Editing a minibinder against a Photobacterium leucine-rich repeat protein

A tyrosine stood out from the helical stretch of this site, with both greasy and polar binder side chains gathered around it. It belonged to the target, a leucine-rich repeat protein from Photobacterium, and the binder was a helical miniprotein of 94 residues. Every structure and every effect on binding described here was computed from a model, and none was measured.

The target sequence, which may be one domain of the protein: MTNFFSYNPLKIKYKALFLLLFLQTTHVAYANQYISELKLLNYTDSYGNVSLRNAKNLTLPDPMLVTGNLDLENSRIQRLPKKLTVTGSLNLAYSDVTELPRLLNVGGHINLAHSKITNLTNGLQVKSDLSLMGTQLTTLPPYLYVGGNLYLANTAIKELSTFLVVEGNVYLGGAPVQSIPEKATIRGNIYQ

The starting binder: SEEQRNIRRRLKKIKRILLDIVKRMMAGEDVSSEELYDVIEEQLDQVQEEVYDLEEDDPELEDMLAMQQRILQQLRSGNATQEDLQKMADMLES

Computed backbone of the complex, before any changes:
């Protein structure tokens, strides 16, 4: 009769095969990451600015670090890296981006004007200006922080979000904002 | 000068990637691929054209380029020992 905790060599064989497959996929991921980083050098200037204007199908490294500005204006890139750090400003104007990275750090402005953005993450913090001009957004996320001006022209936003903080001005530009939550803080002016 | 600064930035980035590859291989990871080595070579070839187009010679940039080209050749051979990898890391860190 077998011992109380019998050994199953077939189950161990499958676990070893799964581990081998897992190790193979991690090695391919490292090579692909290096390849993506190296190809990005073709779009990076001497100050660390990355220009991918009008880009079609370029695989971006993940994580991605840009030591200057990142310009993705009019690009067809729909998926940004899960972790994106941009020391300067992030320009996504006229891009096909539908969502921002979950781990996003931008030192300057974020321009989403005329992008295909469908939502913003709760508690998004923008250290300078945020432009949402010409987007299809109808709401702002709660706890949105904008360290500069907030531009909402040509949006369908009907109310500013709960616990919104804008350190600069809010430019509505015809946005149909009907109410400002009591907990919102706008340190500058609200312009129609 | 602007051209030299841009060349130095590109060589520094390639150096960092080469060093990371070497250190991973020293740790027993196989991160090699022909595509990866081809892309590194493409970047070094572009740098080579730019270095030789400079109005004045820059021996420091020429040495950096030659060192990285040699390391790439050694990695592609598939015959680098742990001792070889350590020498490559020392060269890249110096």
């Amino acid at each position: 009769m077998t011992n109380f905790f019998s050994y199953n060599p077939l189950k161990i064989k499958y676990k070893a095969l799964f581990l081998l497959l897992f190790l193979q996929t991690t090695h391919v991921a490292y090579a692909n990451q290096y390849i993506s980083e190296l190809k990005l050098l073709n779009y990076t200037d001497s100050y660390g600015n990355v220009s991918l204007r009008n880009a079609k199908n370029l695989t971006l490294p993940d994580p991605m670090l840009v030591t200057g500005n990142l310009d993705l204006e009019n690009s067809r890139i729909q998926r940004l890296p899960k972790k994106l750090t941009v020391t300067g400003s992030l320009n996504l104007a006229y891009s096909d981006v539908t969502e921002l990275p979950r781990l996003l750090n931008v030192g300057g402005h974020i321009n989403l004007a005329h992008s295909k953005i469908t939502n913003l993450t709760n508690g998004l913090q923008v250290k300078s200006d945020l432009s949402l001009m010409g987007t299809q957004l109808t709401t702002l996320p709660p706890y949105l922080y904008v360290g500069g001006n907030l531009y909402l022209a040509n949006t369908a936003i009907k109310e500013l979000s709960t616990f919104l903080v804008v350190e600069g001005n809010v430019y509505l530009g015809g946005a149909p904002v009907q109410s400002i939550p009591e907990k919102a803080t706008i340190r500058g002016n609200i312009y129609q | 000068s602007e051209e030299q600064r841009n060349i130095r930035r590109r060589l520094k980035k390639i150096k960092r990637i080469l060093l990371d590859i070497v250190k991973r291989m020293m740790a027993g990871e196989d991160v090699s691929s022909e595509e990866l080595y081809d892309v590194i070579e493409e970047q070094l070839d572009q740098v080579q054209e730019e270095v030789y187009d400079l109005e004045e010679d820059d021996p420091e940039l020429e040495d950096m380029l030659a060192m990285q080209q040699r390391i790439l050749q050694q990695l592609r051979s598939g015959n680098a020992t742990q001792e070889d990898l350590q020498k490559m890391a020392d060269m890249l860190e110096s």

That tyrosine, target Tyr34, met Ile17, Asp20, Ile21 and Arg24 from the binder's first helix and Leu36 from its second. The second helix also covered target Ile35 and Leu38, while the beginning of the first reached a target loop running from Thr44 to Gly48.

Round 1 paired R9Y in the first helix with V39W in the second. Binder Arg9 lay along the target loop, hydrogen bonding to the backbone of Thr44 and Asp45, and Val39 sat against target Ile35, Leu38 and Lys39. On this prediction, the pair would make binding about the same, and it was not kept. Tyr9 rested on the loop without those hydrogen bonds, and Trp39 touched Ile35 and Lys39 but missed Leu38. The added aromatic surface may have roughly repaid what was lost.

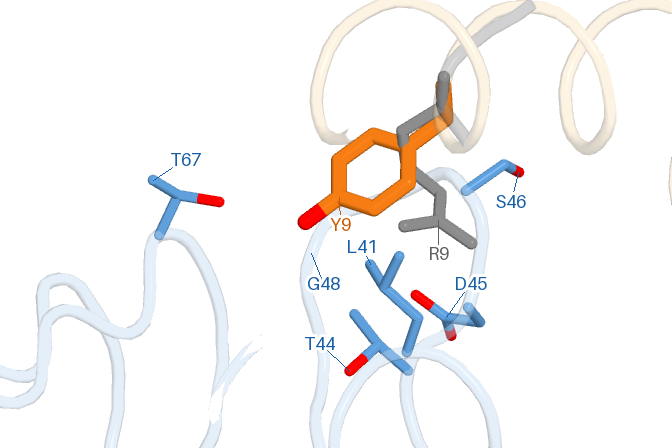
The R9Y edit, with the old side chain in gray, the new one in orange, and target Leu41, Thr44, Asp45, Ser46, Gly48 and Thr67 in blue. Dashes in these pictures mark polar contacts in a single prediction; only those that persist from model to model count as bonds in the text.

Round 2 tried I21L in the first helix, where the isoleucine leaned on target Tyr34. Following I21L, the modelled complex showed impaired binding, so the starting design stayed. The variant could not be placed reliably, leaving no new contacts to read. Leucine is just as large but branches farther from the backbone, so shape probably mattered beside the ring.

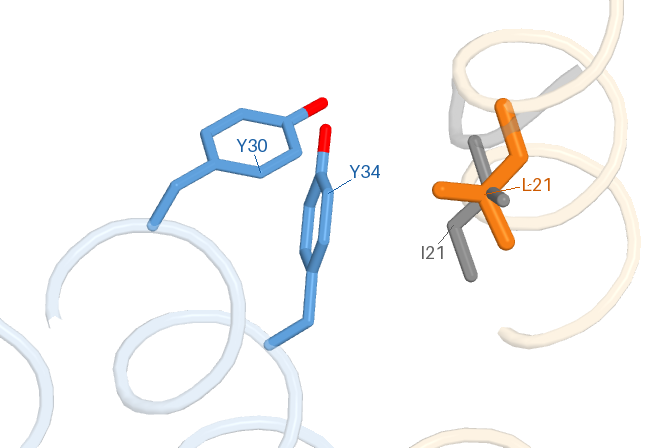
The I21L edit beside target Tyr30 and Tyr34.

Round 3 made N6L, early in the first helix, where the asparagine only grazed target Thr44, Asp45 and Ser46. The variant's predicted grip was tighter than before, and it became the best design so far. Leu6 settled against Asp45 and Ser46. Binder Arg9 shifted too, trading its earlier hydrogen bonds for ones to the backbone of target Ser46 and to Thr67, and lying against Gly48. The leucine likely gave the loop a better surface to rest on; even polar residues offer carbon atoms for packing.

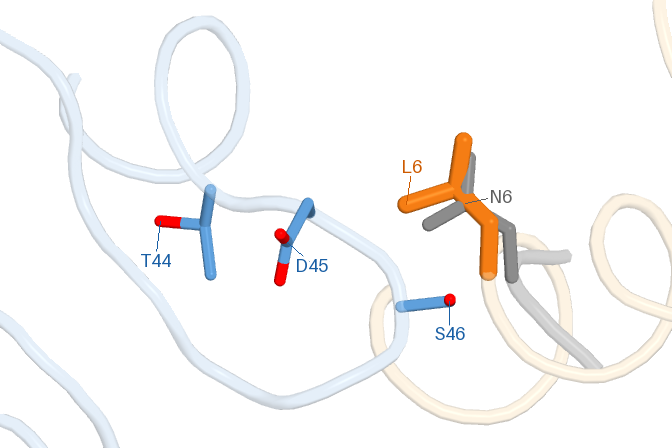
The N6L edit with target Thr44, Asp45 and Ser46.

Round 4 combined D20G in the first helix with L36M in the second. Both old residues touched target Tyr34, and Leu36 also met Ile35. The pair was predicted to weaken binding and was dropped. Met36 held the leucine's contacts and added target Ala31, but Gly20 hardly reached Tyr34, and binder Arg24 lost its hydrogen bond to target Tyr30. Glycine removes a side chain and tends to loosen a helix, which made it the likelier cause, though this round could not separate the edits.

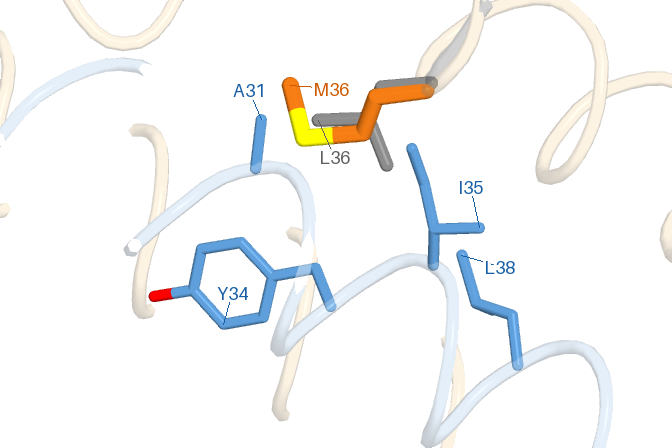
The L36M edit among target Ala31, Tyr34, Ile35 and Leu38.

Round 5 put Q4R and L6V into the first helix. Gln4 had no lasting contact with the target, while Leu6 lay on target Asp45 and Ser46. Following these edits, the complex showed poorer computed binding, and neither was kept. Arg4 found no steady partner, and Val6 reached only Ser46. Binder Arg9 let go of target Gly48 and Thr67, and Ile40 of target Leu38, although Val39 picked up target Ile35. Valine, shorter and less comfortable in a helix, may have supported the loop less well, but Q4R could also have contributed.

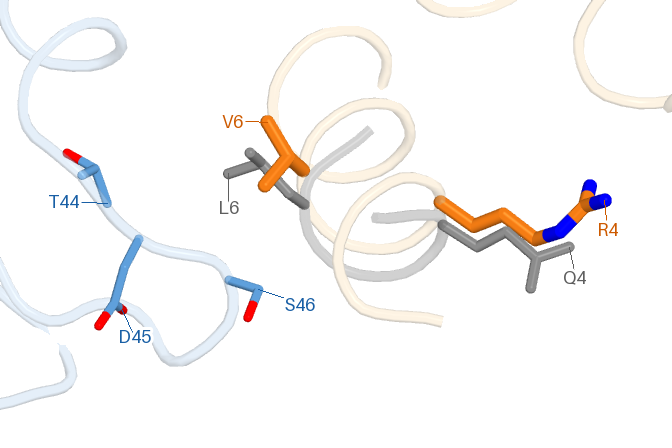
The L6V and Q4R edits, with target Thr44, Asp45 and Ser46.

Round 6 tested S33N in the loop between the binder's first two helices, where the serine brushed target Ala31. The variant's modelled grip was about as tight as before, so the serine stayed. Asn33 made fuller contact with Ala31, and binder Val39 gained target Ile35 while losing Lys39. Meanwhile target Tyr34 lost its packing with Ile21 and its hydrogen bond with Arg24. The gains and losses plausibly cancelled.

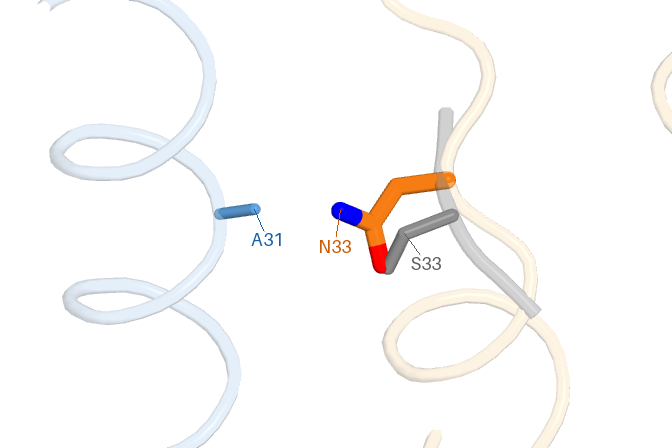
The S33N edit next to target Ala31.

Round 7 introduced I40W in the second helix, replacing a residue that rested on target Leu38. On this prediction, I40W would make binding weaker, and it was set aside. The binder took up a different position, in which Trp40 had no consistent target contact. The indole was probably too large for the space the isoleucine had filled.

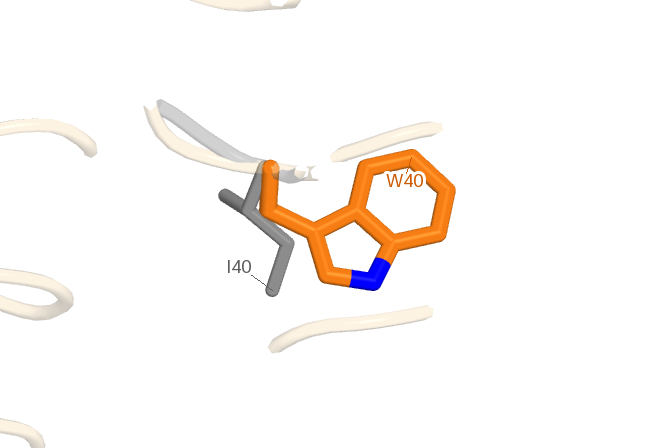
The I40W edit, with the old binder laid onto the new pose and no target residue near enough to draw.

Round 8 brought Q46A in the second helix together with M91A in the fourth. Gln46 only skimmed target Asn42, and Met91 had no steady partner on the target. Following the two edits, the modelled complex showed improved binding, and both joined N6L in the best design so far. Neither alanine engaged the target, and the gain elsewhere was binder Val39 meeting target Ile35. The contacts did not really explain the result. Alanine may have steadied the helices, but neither edit could be credited alone.

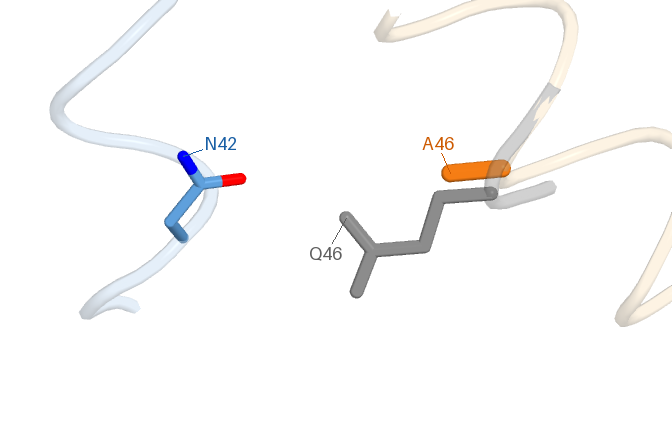
The Q46A edit near target Asn42.

Round 9 tried D20S, where the binder's aspartate both touched target Tyr34 and hydrogen bonded to it. The variant's expected grip was essentially no tighter or looser, and Asp20 remained. Serine made the same kinds of contact with the tyrosine, suggesting that a small polar side chain sufficed and the negative charge was dispensable.

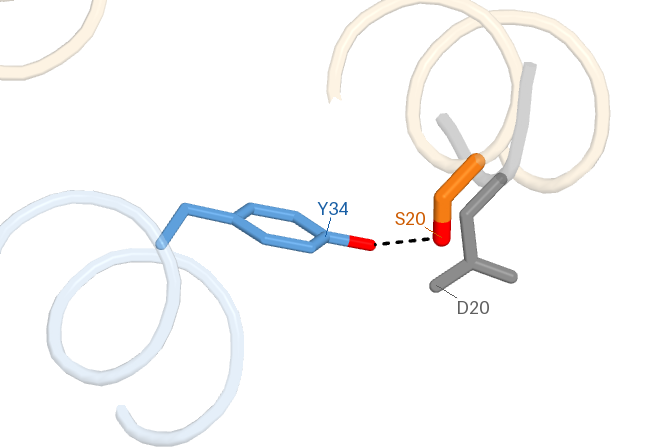
The D20S edit beside target Tyr34.

Round 10 made R10H in the first helix, where the arginine had only a glancing contact with target Leu41. The edit was predicted to make binding weaker and was not taken forward. Yet His10 lay against Leu41 and hydrogen bonded to its backbone, so the contacts did not account for the loss. One possibility was that histidine supported the helix less well than arginine.

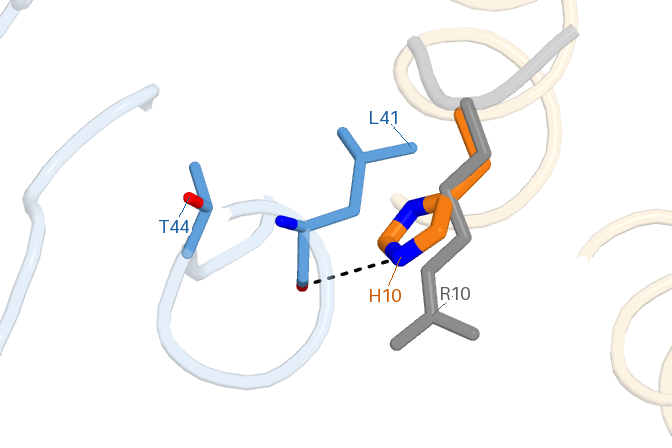
The R10H edit with target Leu41 and Thr44.

Round 11 joined R24L in the first helix to I40K in the second. Arg24 lay on target Tyr30 and hydrogen bonded to both Tyr30 and Tyr34, while Ile40 covered target Leu38. Following these edits, the complex showed severely impaired binding in the prediction, and both were discarded. The binder sat differently, with neither new residue holding the target. Leucine could not supply the arginine's hydrogen bonds, and lysine brought a charge to a greasy contact, so either or both might have been responsible.

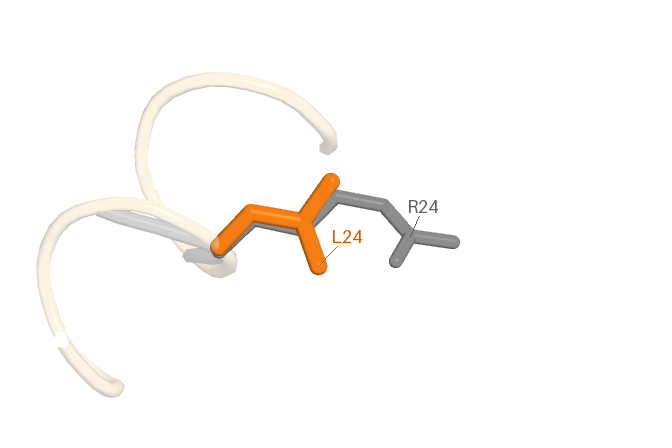
The R24L edit, with the old binder superimposed on the new pose and no target residue close enough to show.

Round 12 tested Q43K in the second helix. The glutamine lay across target Leu38 and Leu41 and hydrogen bonded to the Leu38 backbone and to Asn42. The variant's computed grip was looser than before, so Gln43 stayed. Lys43 still touched Leu38 and bonded to Asn42, but lost the backbone bond and Leu41. Binder Ile14 now met Leu41, and Val39 came off target Lys39. An amide can both donate and accept hydrogen bonds, which probably suited this spot better than lysine's charged, donor-only tip.

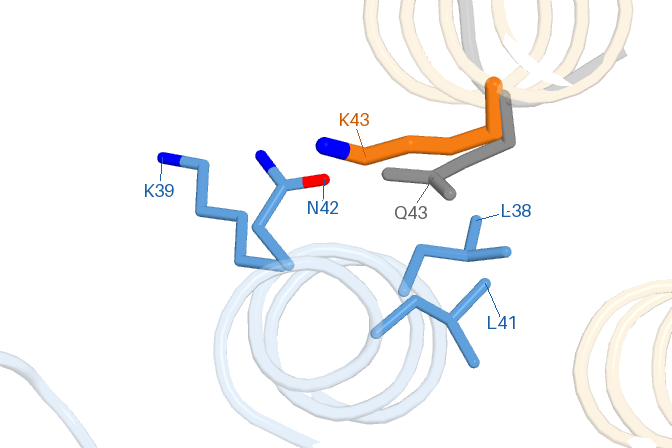
The Q43K edit among target Leu38, Lys39, Leu41 and Asn42.

Round 13 combined S33Y in the binder's loop with L36Y in the second helix. Ser33 lightly touched target His27 and Ala31, and Leu36 nestled against target Tyr34 and Ile35. On this prediction, the pair would make binding far weaker, and it was rejected. No trustworthy arrangement of the complex emerged. The large rings may have crowded the target helix, though their separate effects were unknown.

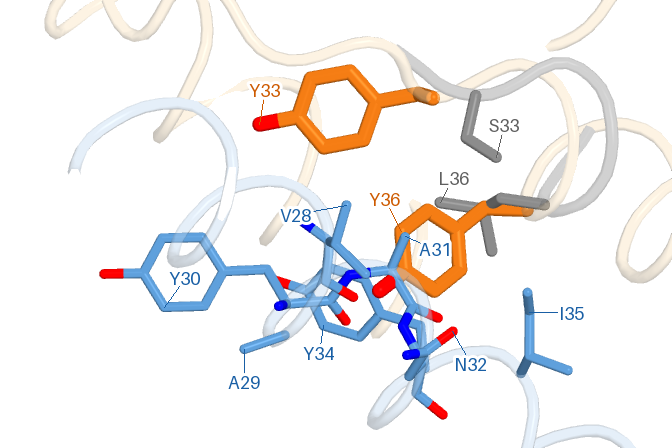
The L36Y and S33Y variant laid onto the earlier design's pose, with target residues including Tyr30, Ala31, Tyr34 and Ile35.

Round 14 made K13V in the first helix, where the lysine lay against target Glu37 and Leu41 and formed a salt bridge with Glu37. Following K13V, the complex showed better predicted binding, and this became the best design so far. Val13 kept only the contact with Leu41. An exposed salt bridge often earns little, because the charges must shed water and a flexible side chain must hold still. A compact hydrophobic residue may have covered Leu41 at less cost.

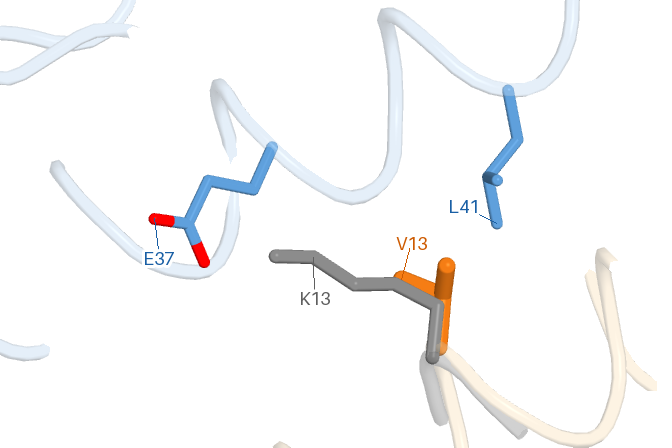
The K13V edit with target Glu37 and Leu41.

Round 15 tried E2D at the start of the first helix, where the glutamate by then scarcely reached target Ser46. The variant's predicted hold was much as before, and Glu2 was retained. Asp2 merely skirted target Ser46 and Tyr47, so shortening this peripheral acid presumably changed little.

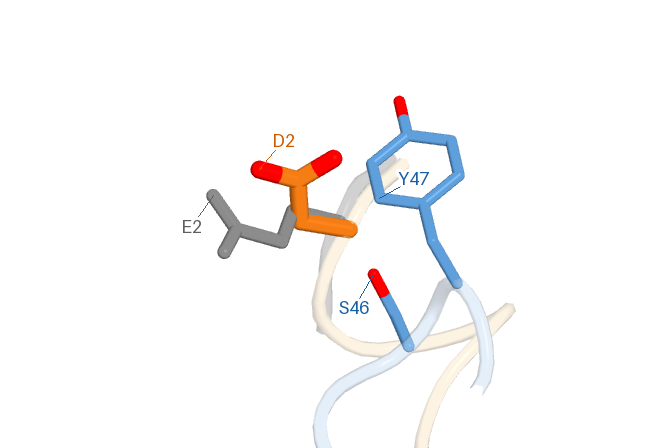
The E2D edit near target Ser46 and Tyr47.

Round 16 made L36M by itself, replacing the binder leucine that touched target Tyr34 and Ile35. On this prediction, the edit would leave binding about the same, and it was not adopted. Met36 again held both contacts and added target Ala31, so a flexible aliphatic chain appeared to fit. That pointed toward D20G as the trouble in round 4, although the binder had changed elsewhere since then.

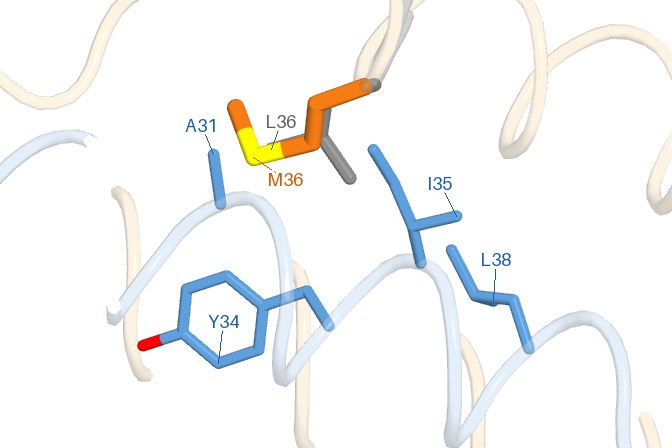
The L36M edit with target Ala31, Tyr34, Ile35 and Leu38.

Round 17 tested D20E, at a point when the binder's aspartate rested on target Tyr34 without a hydrogen bond. Following D20E, the modelled complex showed essentially unchanged binding, and the aspartate stayed. Glu20 kept the packing and added a hydrogen bond to the tyrosine. With aspartate, serine and glutamate faring alike, that bond seemed to be worth little, perhaps because water could serve equally well.

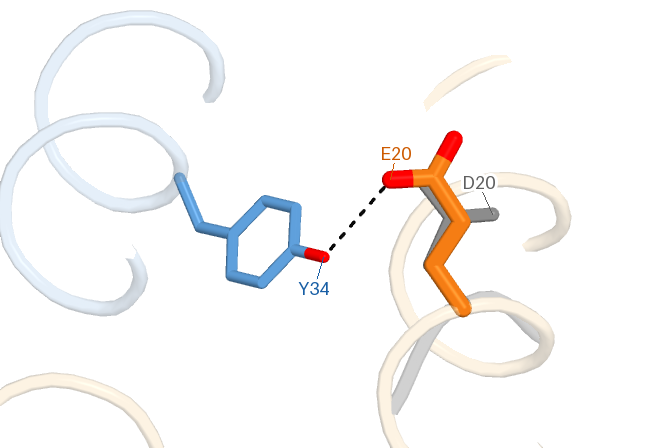
The D20E edit next to target Tyr34.

Round 18 paired S33G in the binder's loop with I40Q in the second helix. Ser33 just reached target Ala31, and Ile40 sat on target Leu38. The variant's predicted grip was far looser, and the edits were dropped. The binder could not be positioned with any confidence. A polar amide may have been a poor partner for Leu38, in keeping with the other losses when Ile40 was replaced, but glycine could also have slackened the loop.

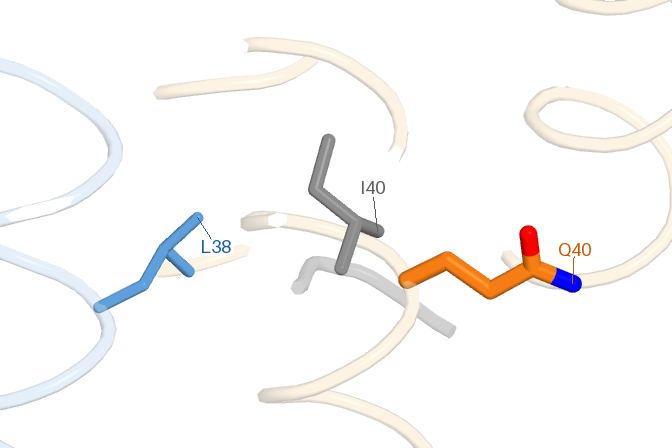
The I40Q edit beside target Leu38, with the variant laid onto the earlier design's pose.

The best design overall came from round 14 and carried N6L, K13V, Q46A and M91A. It was predicted to bind far better than the start, with a confidently modelled interface.

Its sequence: SEEQRLIRRRLKVIKRILLDIVKRMMAGEDVSSEELYDVIEEQLDAVQEEVYDLEEDDPELEDMLAMQQRILQQLRSGNATQEDLQKMADALES

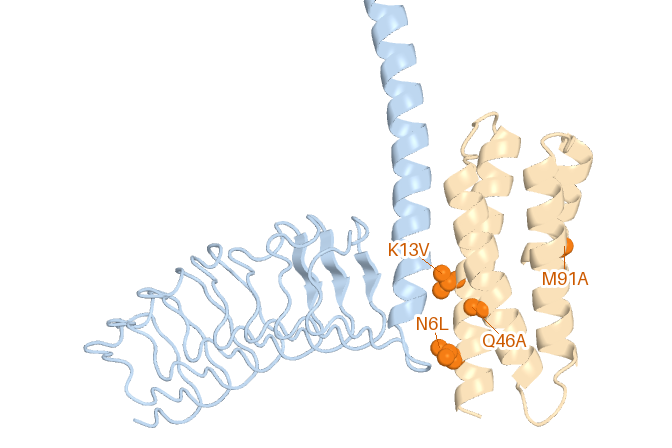
The whole final complex, with the target in pale blue, the binder in pale orange and the side chains that differ from the start as orange spheres.

The predictions favored a binder that laid aliphatic side chains along target Tyr34, Ile35, Leu38 and Leu41, using Val13, Ile17, Ile21, Val39, Ile40 and leucine or methionine at position 36. Around that strip they favored polar groups with specific partners: Arg24 with target Tyr30 and Tyr34, and Gln43 with the target's Leu38 backbone and Asn42. At the target loop they preferred leucine at position 6, alongside Arg9 reaching target Ser46 and Thr67. The final model also had Arg5 on target Tyr47, Arg16 paired with target Glu37, and the binder's loop backbone bonded to target His27, though no edit tested these directly.

Binder position 20 accepted several polar side chains, and position 2 either acid. The predictions argued against leucine at 21, histidine at 10, lysine at 43 and tryptophan at 40. Less certainly, because the edits came in pairs, they also disfavored valine at 6, polar residues at 40, losing Arg24, glycine at 20 or 33, and tyrosines at 33 and 36. On the whole, they favored a close fit of modest hydrophobic side chains over extra bulk or extra polar contacts.